The target is an RES domain-containing protein from Pseudomonadota, or possibly one domain of it.

Target sequence: MLERDPELLEQLEGYELKPFRASAYRVAWEGRNPFQGSSGKRGRWNSPEGQFEILNMCLVSEGADAEFSAFWSLFEQRPEKPAQNHELEVELQKVVELSADDLARLGVDMAEFGSRNYSRTQEIADALNYLGCDGLIVPSPRHDGRNLVVFMQNVAKDCKMELKCSRAFKWPD

Starting minibinder sequence: MEDLVEEIKNMDIKEAIKELLKAFDGISGESESDEFLDAIEFLQKNHPDIDLDKAFEEVAEDEDMGGILFSFRIKK

Computed backbone of the complex, before any changes:
């Protein structure tokens, strides 16, 4: 059983929870369900024990392009396979926004925010999920915009997530 | 919970690449990509003498998935 930091929980309870209803964007390979999240334990906002599912999205369309292309551009030859940028309409009730300054105050080493050292961000995500948040808005490590992380199990039954439209993803070159 | 490195760490290279092909198709966001990247790094560290791109081509053809242009080598 993961033991949570009581000081972190107290700090997080001080943040305002807000409703959210807007478009968010996610690139996926053609044919994939864009609402399929991750129950892993290796991502920045995952449970360190794999205890909950997240869906990570960008708040601007070009941000989703940037995050997808940045990953595959790590490789000497990126995959030549079609992908789509999906505009998803997302409704949430209990969203927390944490700025770069907020994350730093919560103990995130912001100089390494883009690295794969996720120990503190995973603790924050786990605490927010435990506290019943259904969404987290944070800076993107890959572009100037922000990401929306959905804690899928906390989304209210009457909230909707709907695909609005899709466009072909184009590599930046 | 799925952990790609834990799944492949005791597999031979052909079996591990089959699992990588399955994971490849599921990558949409950062969380899925980190698990895939970790698995590639694990294979490269534990099989430094194997040309992973060549092994990938062979498995992809055996599984009727040939024709995907991709390289497992990370840019310097």
């Amino acid at each position: 059983m993961l033991e949570r930091d009581p000081e972190l929980l107290e700090q997080l309870e001080g943040y305002e929870l807000k409703p959210f209803r807007a478009s968010a964007y996610r690139v996926a390979w053609e044919g994939r369900n864009p609402f399929q999240g991750s129950s892993g334990k290796r991502g920045r906002w995952n449970s360190p024990e794999g205890q909950f599912e997240i869906l990570n999205m960008c708040l601007v369309s070009e941000g989703a392009d940037a995050e997808f292309s940045a990953f595959w551009s790590l490789f000497e030859q990126r995959p030549e396979k079609p992908a789509q940028n999906h505009e998803l309409e997302v409704e949430l009730q209990k969203v927390v926004e944490l700025s770069a300054d907020d994350l730093a105050r919560l103990g995130v080493d912001m100089a390494e925010f883009g690295s794969r050292n996720y120990s503190r961000t995973q603790e924050i995500a786990d605490a927010l999920n435990y506290l019943g948040c259904d969404g987290l808005i944070v800076p993107s490590p890959r572009h100037d915009g922000r990401n929306l992380v959905v804690f899928m199990q906390n989304v209210a039954k009457d909230c909707k997530m709907e695909l609005k439209c899709s466009r072909a993803f184009k590599w930046p070159d | 919970m799925e952990d790609l490195v834990e799944e492949i760490k005791n597999m031979d290279i052909k079996e591990a690449i089959k699992e990588l092909l399955k994971a490849f198709d599921g990558i949409s966001g950062e969380s899925e990509s980190d698990e895939f990247l970790d698995a590639i790094e694990f294979l490269q560290k534990n099989h430094p003498d194997i040309d992973l791109d060549k092994a990938f081509e062979e498995v992809a053809e055996d599984e009727d998935m040939g024709g995907i242009l991709f390289s497992f080598r990370i840019k310097k």

Every structure and binding effect described here is computed rather than measured.

Candidate 1 makes Ile40Lys and Leu69Met in the binder. Ile40 rests against the target's Phe75, and Leu69 touches its Glu80 and shares a backbone hydrogen bond with it. Do these changes hurt binding?

Prediction: Yes, binding suffers, so the starting design stays. Neither new residue holds a steady contact, and binder Phe36 and Phe70 lose packing against target Trp72. A charged lysine probably suits the aromatic surface poorly, though Met69 may share the blame.

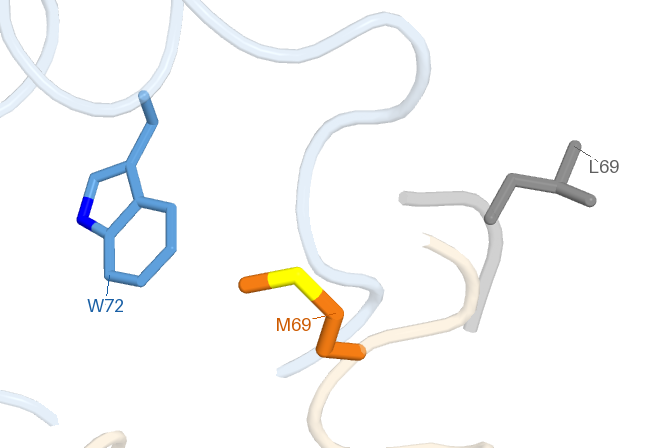
Leu69Met near target Trp72, with the old binder laid onto the new pose; the old side chain is gray, the new one orange and the target blue. The close-ups each come from a single predicted structure, whose polar contacts are dashed; some don't hold up in repeat predictions, and the text doesn't count them.

Candidate 2 makes Glu32Tyr and Asp34Ile. Glu32 forms a salt bridge with target Arg26, while Asp34 touches target Arg42 and hydrogen-bonds to its Tyr118. Is binding preserved, improved or reduced?

Prediction: Greatly reduced, and the changes are dropped. No reliable bound arrangement emerges, so new contacts cannot be read. Bulky, largely hydrophobic side chains plausibly fit badly among these polar partners.

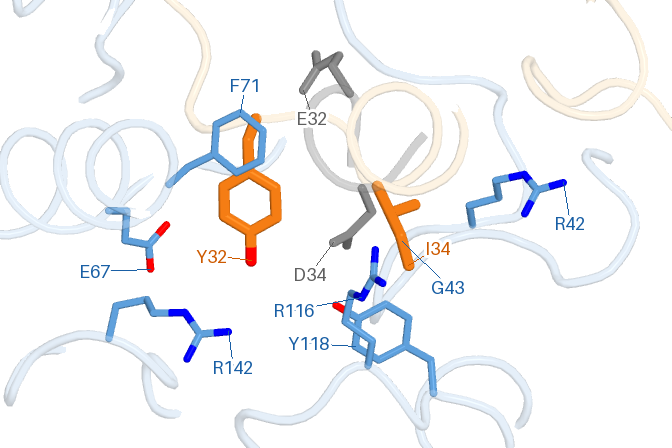
Glu32Tyr and Asp34Ile laid onto the earlier pose, with target residues including Arg42, Arg116 and Tyr118.

Candidate 3 makes Ser33Gln and Glu35Gln in the binder's third helix. Ser33 lies against target Phe71, and Glu35 against target Arg42. What is the expected outcome relative to the best design so far?

Prediction: Likely much improved, and both changes carry forward. Each glutamine keeps its predecessor's partner. Elsewhere, binder Asp25 gains a salt bridge with target Arg32, while binder Glu32 loses its bridge to target Arg26. The longer Gln33 may cover the phenylalanine ring better, but the contacts do not clearly explain so large a gain.

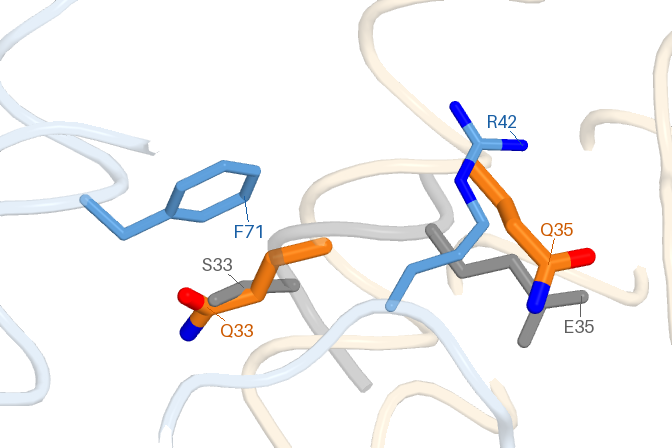
Ser33Gln and Glu35Gln with target Phe71 and Arg42.

Candidate 4 makes Glu30Gly and Ser71Tyr. Glu30 engages target Arg44 through a salt bridge and a hydrogen bond to its backbone, and Ser71 pairs backbones with target Gln77. Can these changes be regarded as beneficial?

Prediction: No, they are highly detrimental and are discarded. The complex cannot be modelled with confidence. Glycine removes the acid that meets the arginine and may destabilize the helix, although the bulky tyrosine could also interfere.

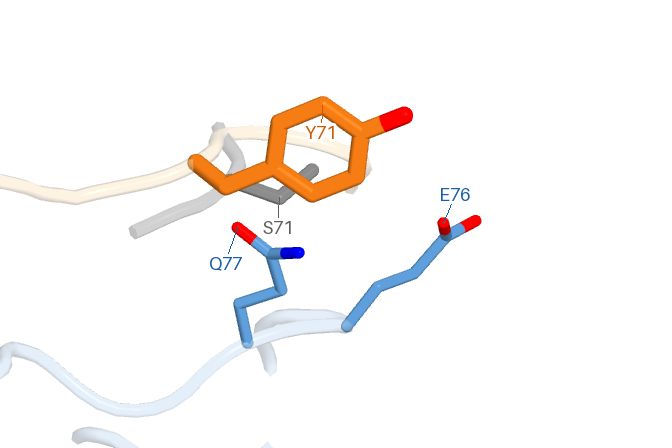
Ser71Tyr with target Glu76 and Gln77.

Candidate 5 makes Asp34Asn and Ile74Leu. Asp34 now forms salt bridges with target Arg42 and Arg116, and binder Ile74 sits against the target's Leu74 and Phe75. Would this variant lose its grip?

Prediction: No, its grip would tighten, and it becomes the best design so far. Asn34 hydrogen-bonds to the target's Arg42 backbone and Tyr118 and leans on its Arg116, while the new leucine keeps the same partners. An amide can donate hydrogen bonds as well as accept them, which may matter more here than charge.

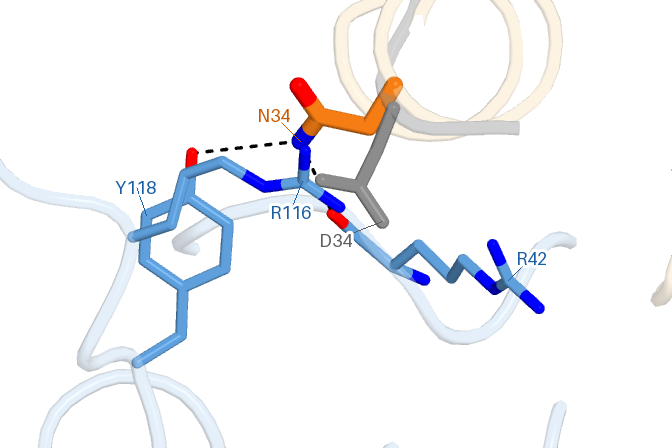
Asp34Asn with target Arg42, Arg116 and Tyr118.

Candidate 6 makes Asp25Asn and Ser31Asn. Asp25 forms salt bridges with target Arg32 and Lys81, and Ser31 hydrogen-bonds to the target backbone at Lys41 and Arg42. Does this pair harm binding?

Prediction: Yes, binding weakens, and neither change is kept. Asn25 trades the salt bridges for hydrogen bonds. Asn31 keeps the serine's contacts, but nearby binder Ser28 loses touch with target Gln36 and Gly37. Lost charge pairing and extra bulk against the loop could both contribute.

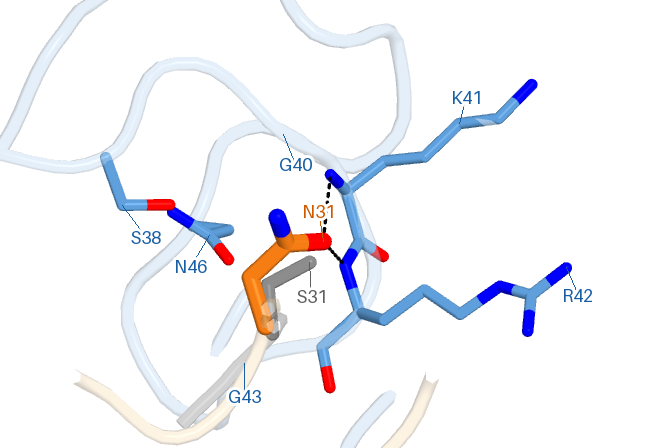
Ser31Asn beside the target loop containing Gly40, Lys41 and Arg42.

Candidate 7 makes Glu2Leu and Glu30Asp. Glu2 hydrogen-bonds to the target backbone at Gly40 and Lys41, and Glu30 contacts target Gly43, Arg44 and Tyr118. Is binding preserved, improved or reduced?

Prediction: Reduced, so both glutamates stay. Leu2 finds no lasting partner. Asp30 retains the salt bridge but loses the hydrogen bonds to the target's Arg44 backbone and Tyr118, suggesting that reach matters alongside charge.

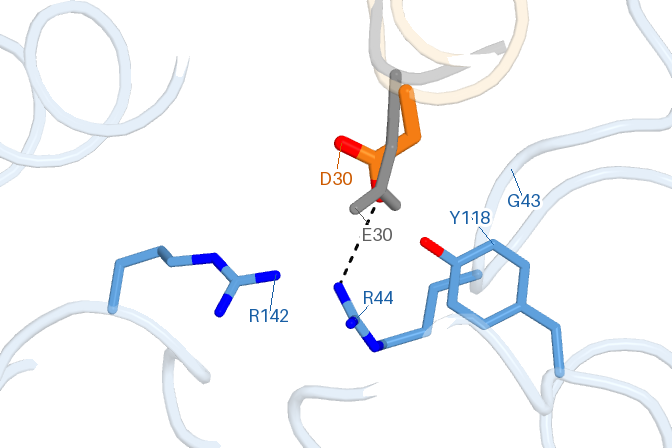
Glu30Asp with target Gly43, Arg44, Tyr118 and Arg142.

Candidate 8 makes Ser31Asn and Arg73Lys. Ser31 nestles against the target's Gly40 to Arg42 loop, and Arg73 meets target Glu76 through backbone pairing and a salt bridge. How should binding compare with the best design so far?

Prediction: Likely impaired, and the pair is set aside. Lys73 keeps the backbone pairing without the salt bridge. Asn31 again holds its contacts while binder Ser28 loses its bond to target Gly37, hinting that asparagine disturbs the local fit.

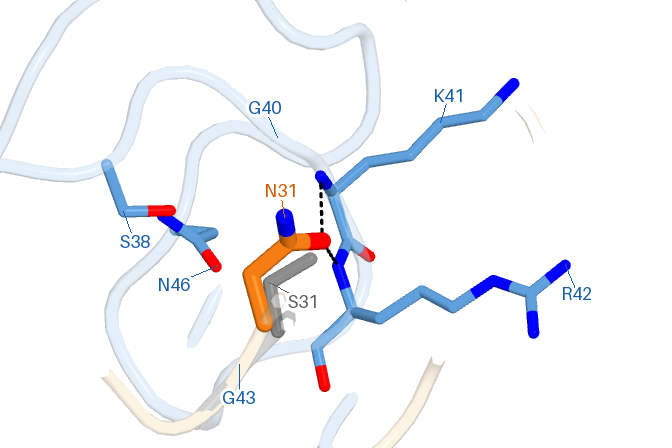
Ser31Asn with target Ser38, Gly40, Lys41 and Arg42.

Candidate 9 makes Ile68Ser and Arg73Lys. Ile68 only grazes target Lys81, while Arg73 pairs with target Glu76 by both backbone and charge. Are these changes beneficial?

Prediction: No, they are essentially inconsequential and are not adopted. Ser68 remains peripheral, and Lys73 again keeps the backbone pairing without the salt bridge. That bridge appears dispensable, which points to Ser31Asn as the likelier cause of the decline in candidate 8.

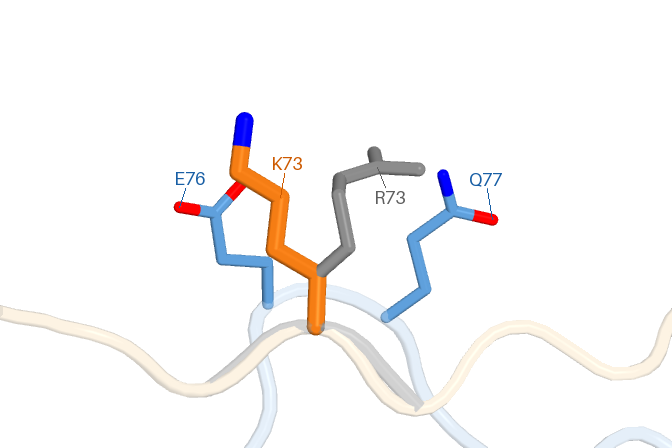
Arg73Lys with target Glu76 and Gln77.

Candidate 10 makes Phe36His and Leu37Ala. Phe36 presses against target Trp72 and Phe75, and Leu37 against target Phe71 and Leu74. Would the binder's grip loosen?

Prediction: Yes, sharply, so the changes are rejected. His36 only brushes target Phe71, and Ala37 no longer reaches target Leu74. A more polar ring and a much smaller side chain probably leave this hydrophobic patch poorly covered.

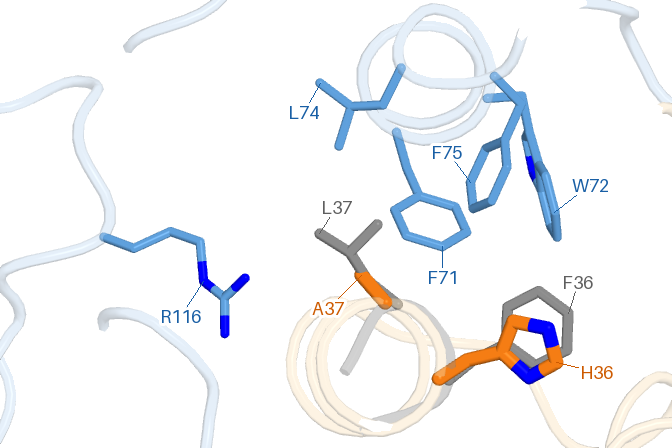
Phe36His and Leu37Ala with target Phe71, Trp72, Leu74 and Phe75.

Candidate 11 makes Leu69Lys and Leu74Ile. The backbone of Leu69 hydrogen-bonds to target Glu80, and binder Leu74 touches the target's Leu74 and Phe75. Do these changes hurt binding?

Prediction: No, they are about neutral, and the best design so far stands. Lys69 makes only glancing contact with target Glu80, and Ile74 still rests on target Phe75. This reversion's apparent harmlessness suggests that Asp34Asn drove the gain in candidate 5, though neither was tested alone.

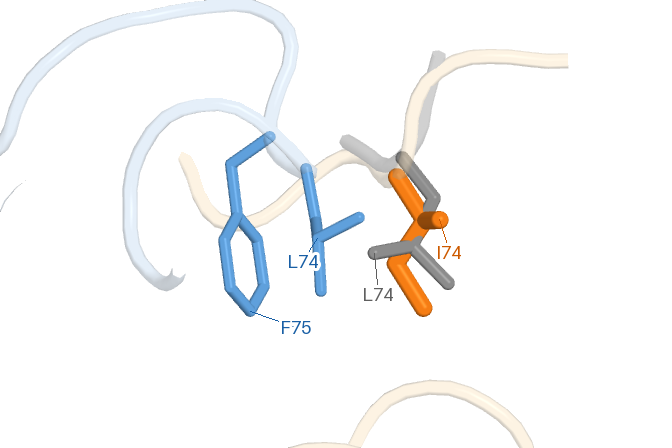
Binder Leu74Ile with target Leu74 and Phe75.

Candidate 12 makes Ile68Lys and Leu74Trp. Ile68 lies at the fringe near target Lys81, and binder Leu74 sits on the target's Leu74 and Phe75. Is binding preserved, improved or reduced?

Prediction: Reduced, and neither change carries forward. Lys68 stays marginal and Trp74 keeps the leucine's partners, but binder Phe36 loses contact with target Phe75, and binder Asn34 its bond to target Tyr118. The large indole may crowd the patch and shift the helix.

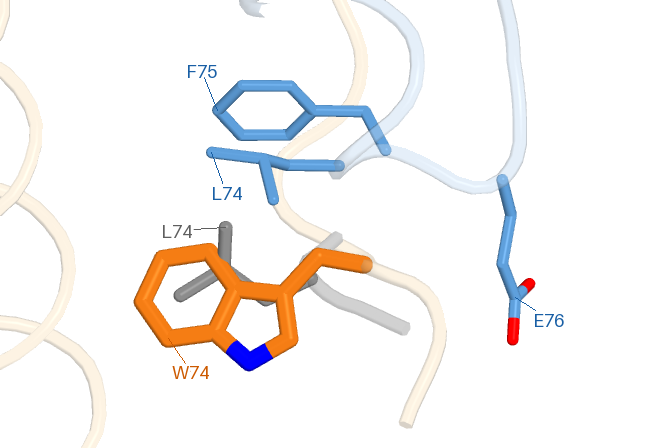
Binder Leu74Trp with target Leu74, Phe75 and Glu76.

Candidate 13 makes Gly29Asp and Phe36Tyr. Gly29 hardly reaches target Ser38, whereas Phe36 is seated on target Trp72 and Phe75. What binding outcome is expected against the best design so far?

Prediction: Likely severely impaired, and the pair is discarded. Asp29 gains a salt bridge with target Arg26, but Tyr36 leaves its aromatic partners and only skims target Phe71. The added hydroxyl may be hard to bury, and replacing the flexible glycine may strain the binder's loop.

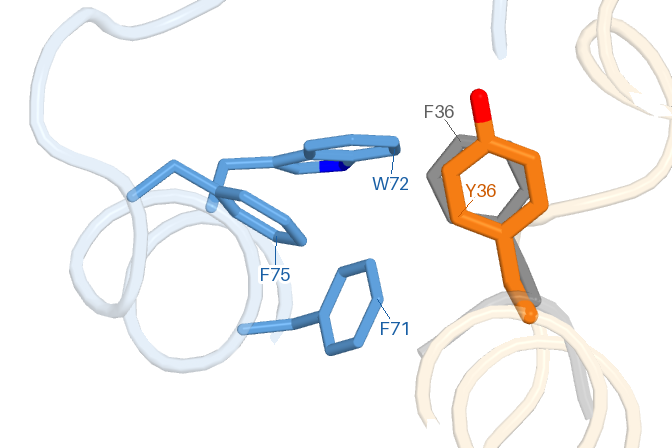
Phe36Tyr with target Phe71, Trp72 and Phe75.

Candidate 14 makes Glu30Lys and Leu74Arg. Glu30 forms a salt bridge with target Arg44 and a hydrogen bond with target Tyr118, and binder Leu74 contacts the target's Leu74 and Phe75. Do these changes benefit engagement of the target?

Prediction: No, they are strongly detrimental and are dropped. Lys30 loses those bonds and sits close to the like charge of target Arg142, so repulsion is a plausible cause. Arg74 keeps its packing but brings a charge to a hydrophobic surface.

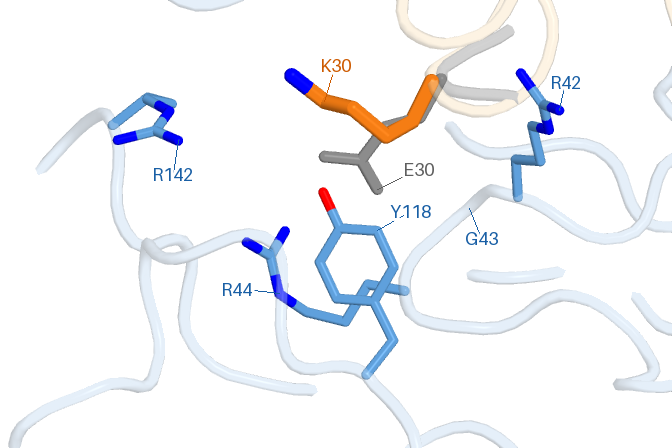
Glu30Lys with target Arg42, Arg44, Tyr118 and Arg142.

Candidate 15 makes Glu32Lys and Phe36Leu. Glu32 hydrogen-bonds to target Ser38, and Phe36 lies against target Trp72 and Phe75. Would this variant lose its grip?

Prediction: Yes, its grip would loosen greatly, and neither change is kept. Lys32 has no stable partner, and Leu36 touches target Phe71 and Trp72 but misses Phe75. Leucine probably cannot span the patch as phenylalanine does, and lysine may be unwelcome on so positive a surface.

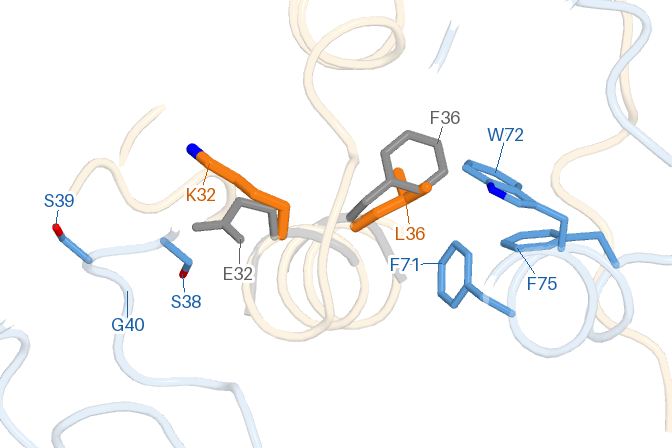
Glu32Lys and Phe36Leu with target Ser38, Phe71, Trp72 and Phe75.

The best design overall is candidate 5, which carries Ser33Gln, Asp34Asn, Glu35Gln and Ile74Leu and is predicted to bind far better than the starting design.

Final sequence: MEDLVEEIKNMDIKEAIKELLKAFDGISGESEQNQFLDAIEFLQKNHPDIDLDKAFEEVAEDEDMGGILFSFRLKK

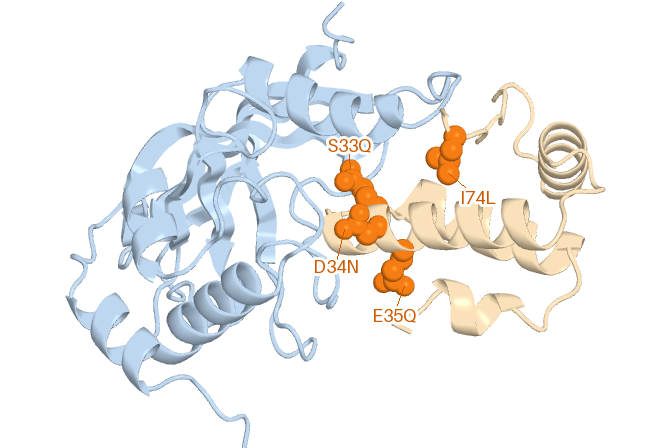
The final complex, with the target pale blue, the binder pale orange and the side chains that differ from the start as orange spheres.

Because the changes came in pairs, each preference is an inference. At the target's hydrophobic patch of Phe71, Trp72, Leu74 and Phe75, the predictions favor binder Phe36, supported by Leu37, Ile40 and leucine or isoleucine at 74. Binder Phe24 and Phe72 also pack here but were never varied.

Along the target's basic surface, they favor a full-length glutamate at binder position 30 for target Arg44 and Tyr118, a small serine at 31, and retention of Glu2, Asp25 and Glu32. More negative charge is not always preferred, since the neutral amides Gln33, Asn34 and Gln35 accompany the predicted gains. Binder positions 68, 69 and 73 tolerate some substitution, with backbone pairing to target Glu76 persisting at 73.

The predictions argue against histidine, tyrosine or leucine at binder position 36, charged side chains at 40 or 74, tryptophan at 74, hydrophobic bulk at 32 and 34, and lysine at 30 or 32.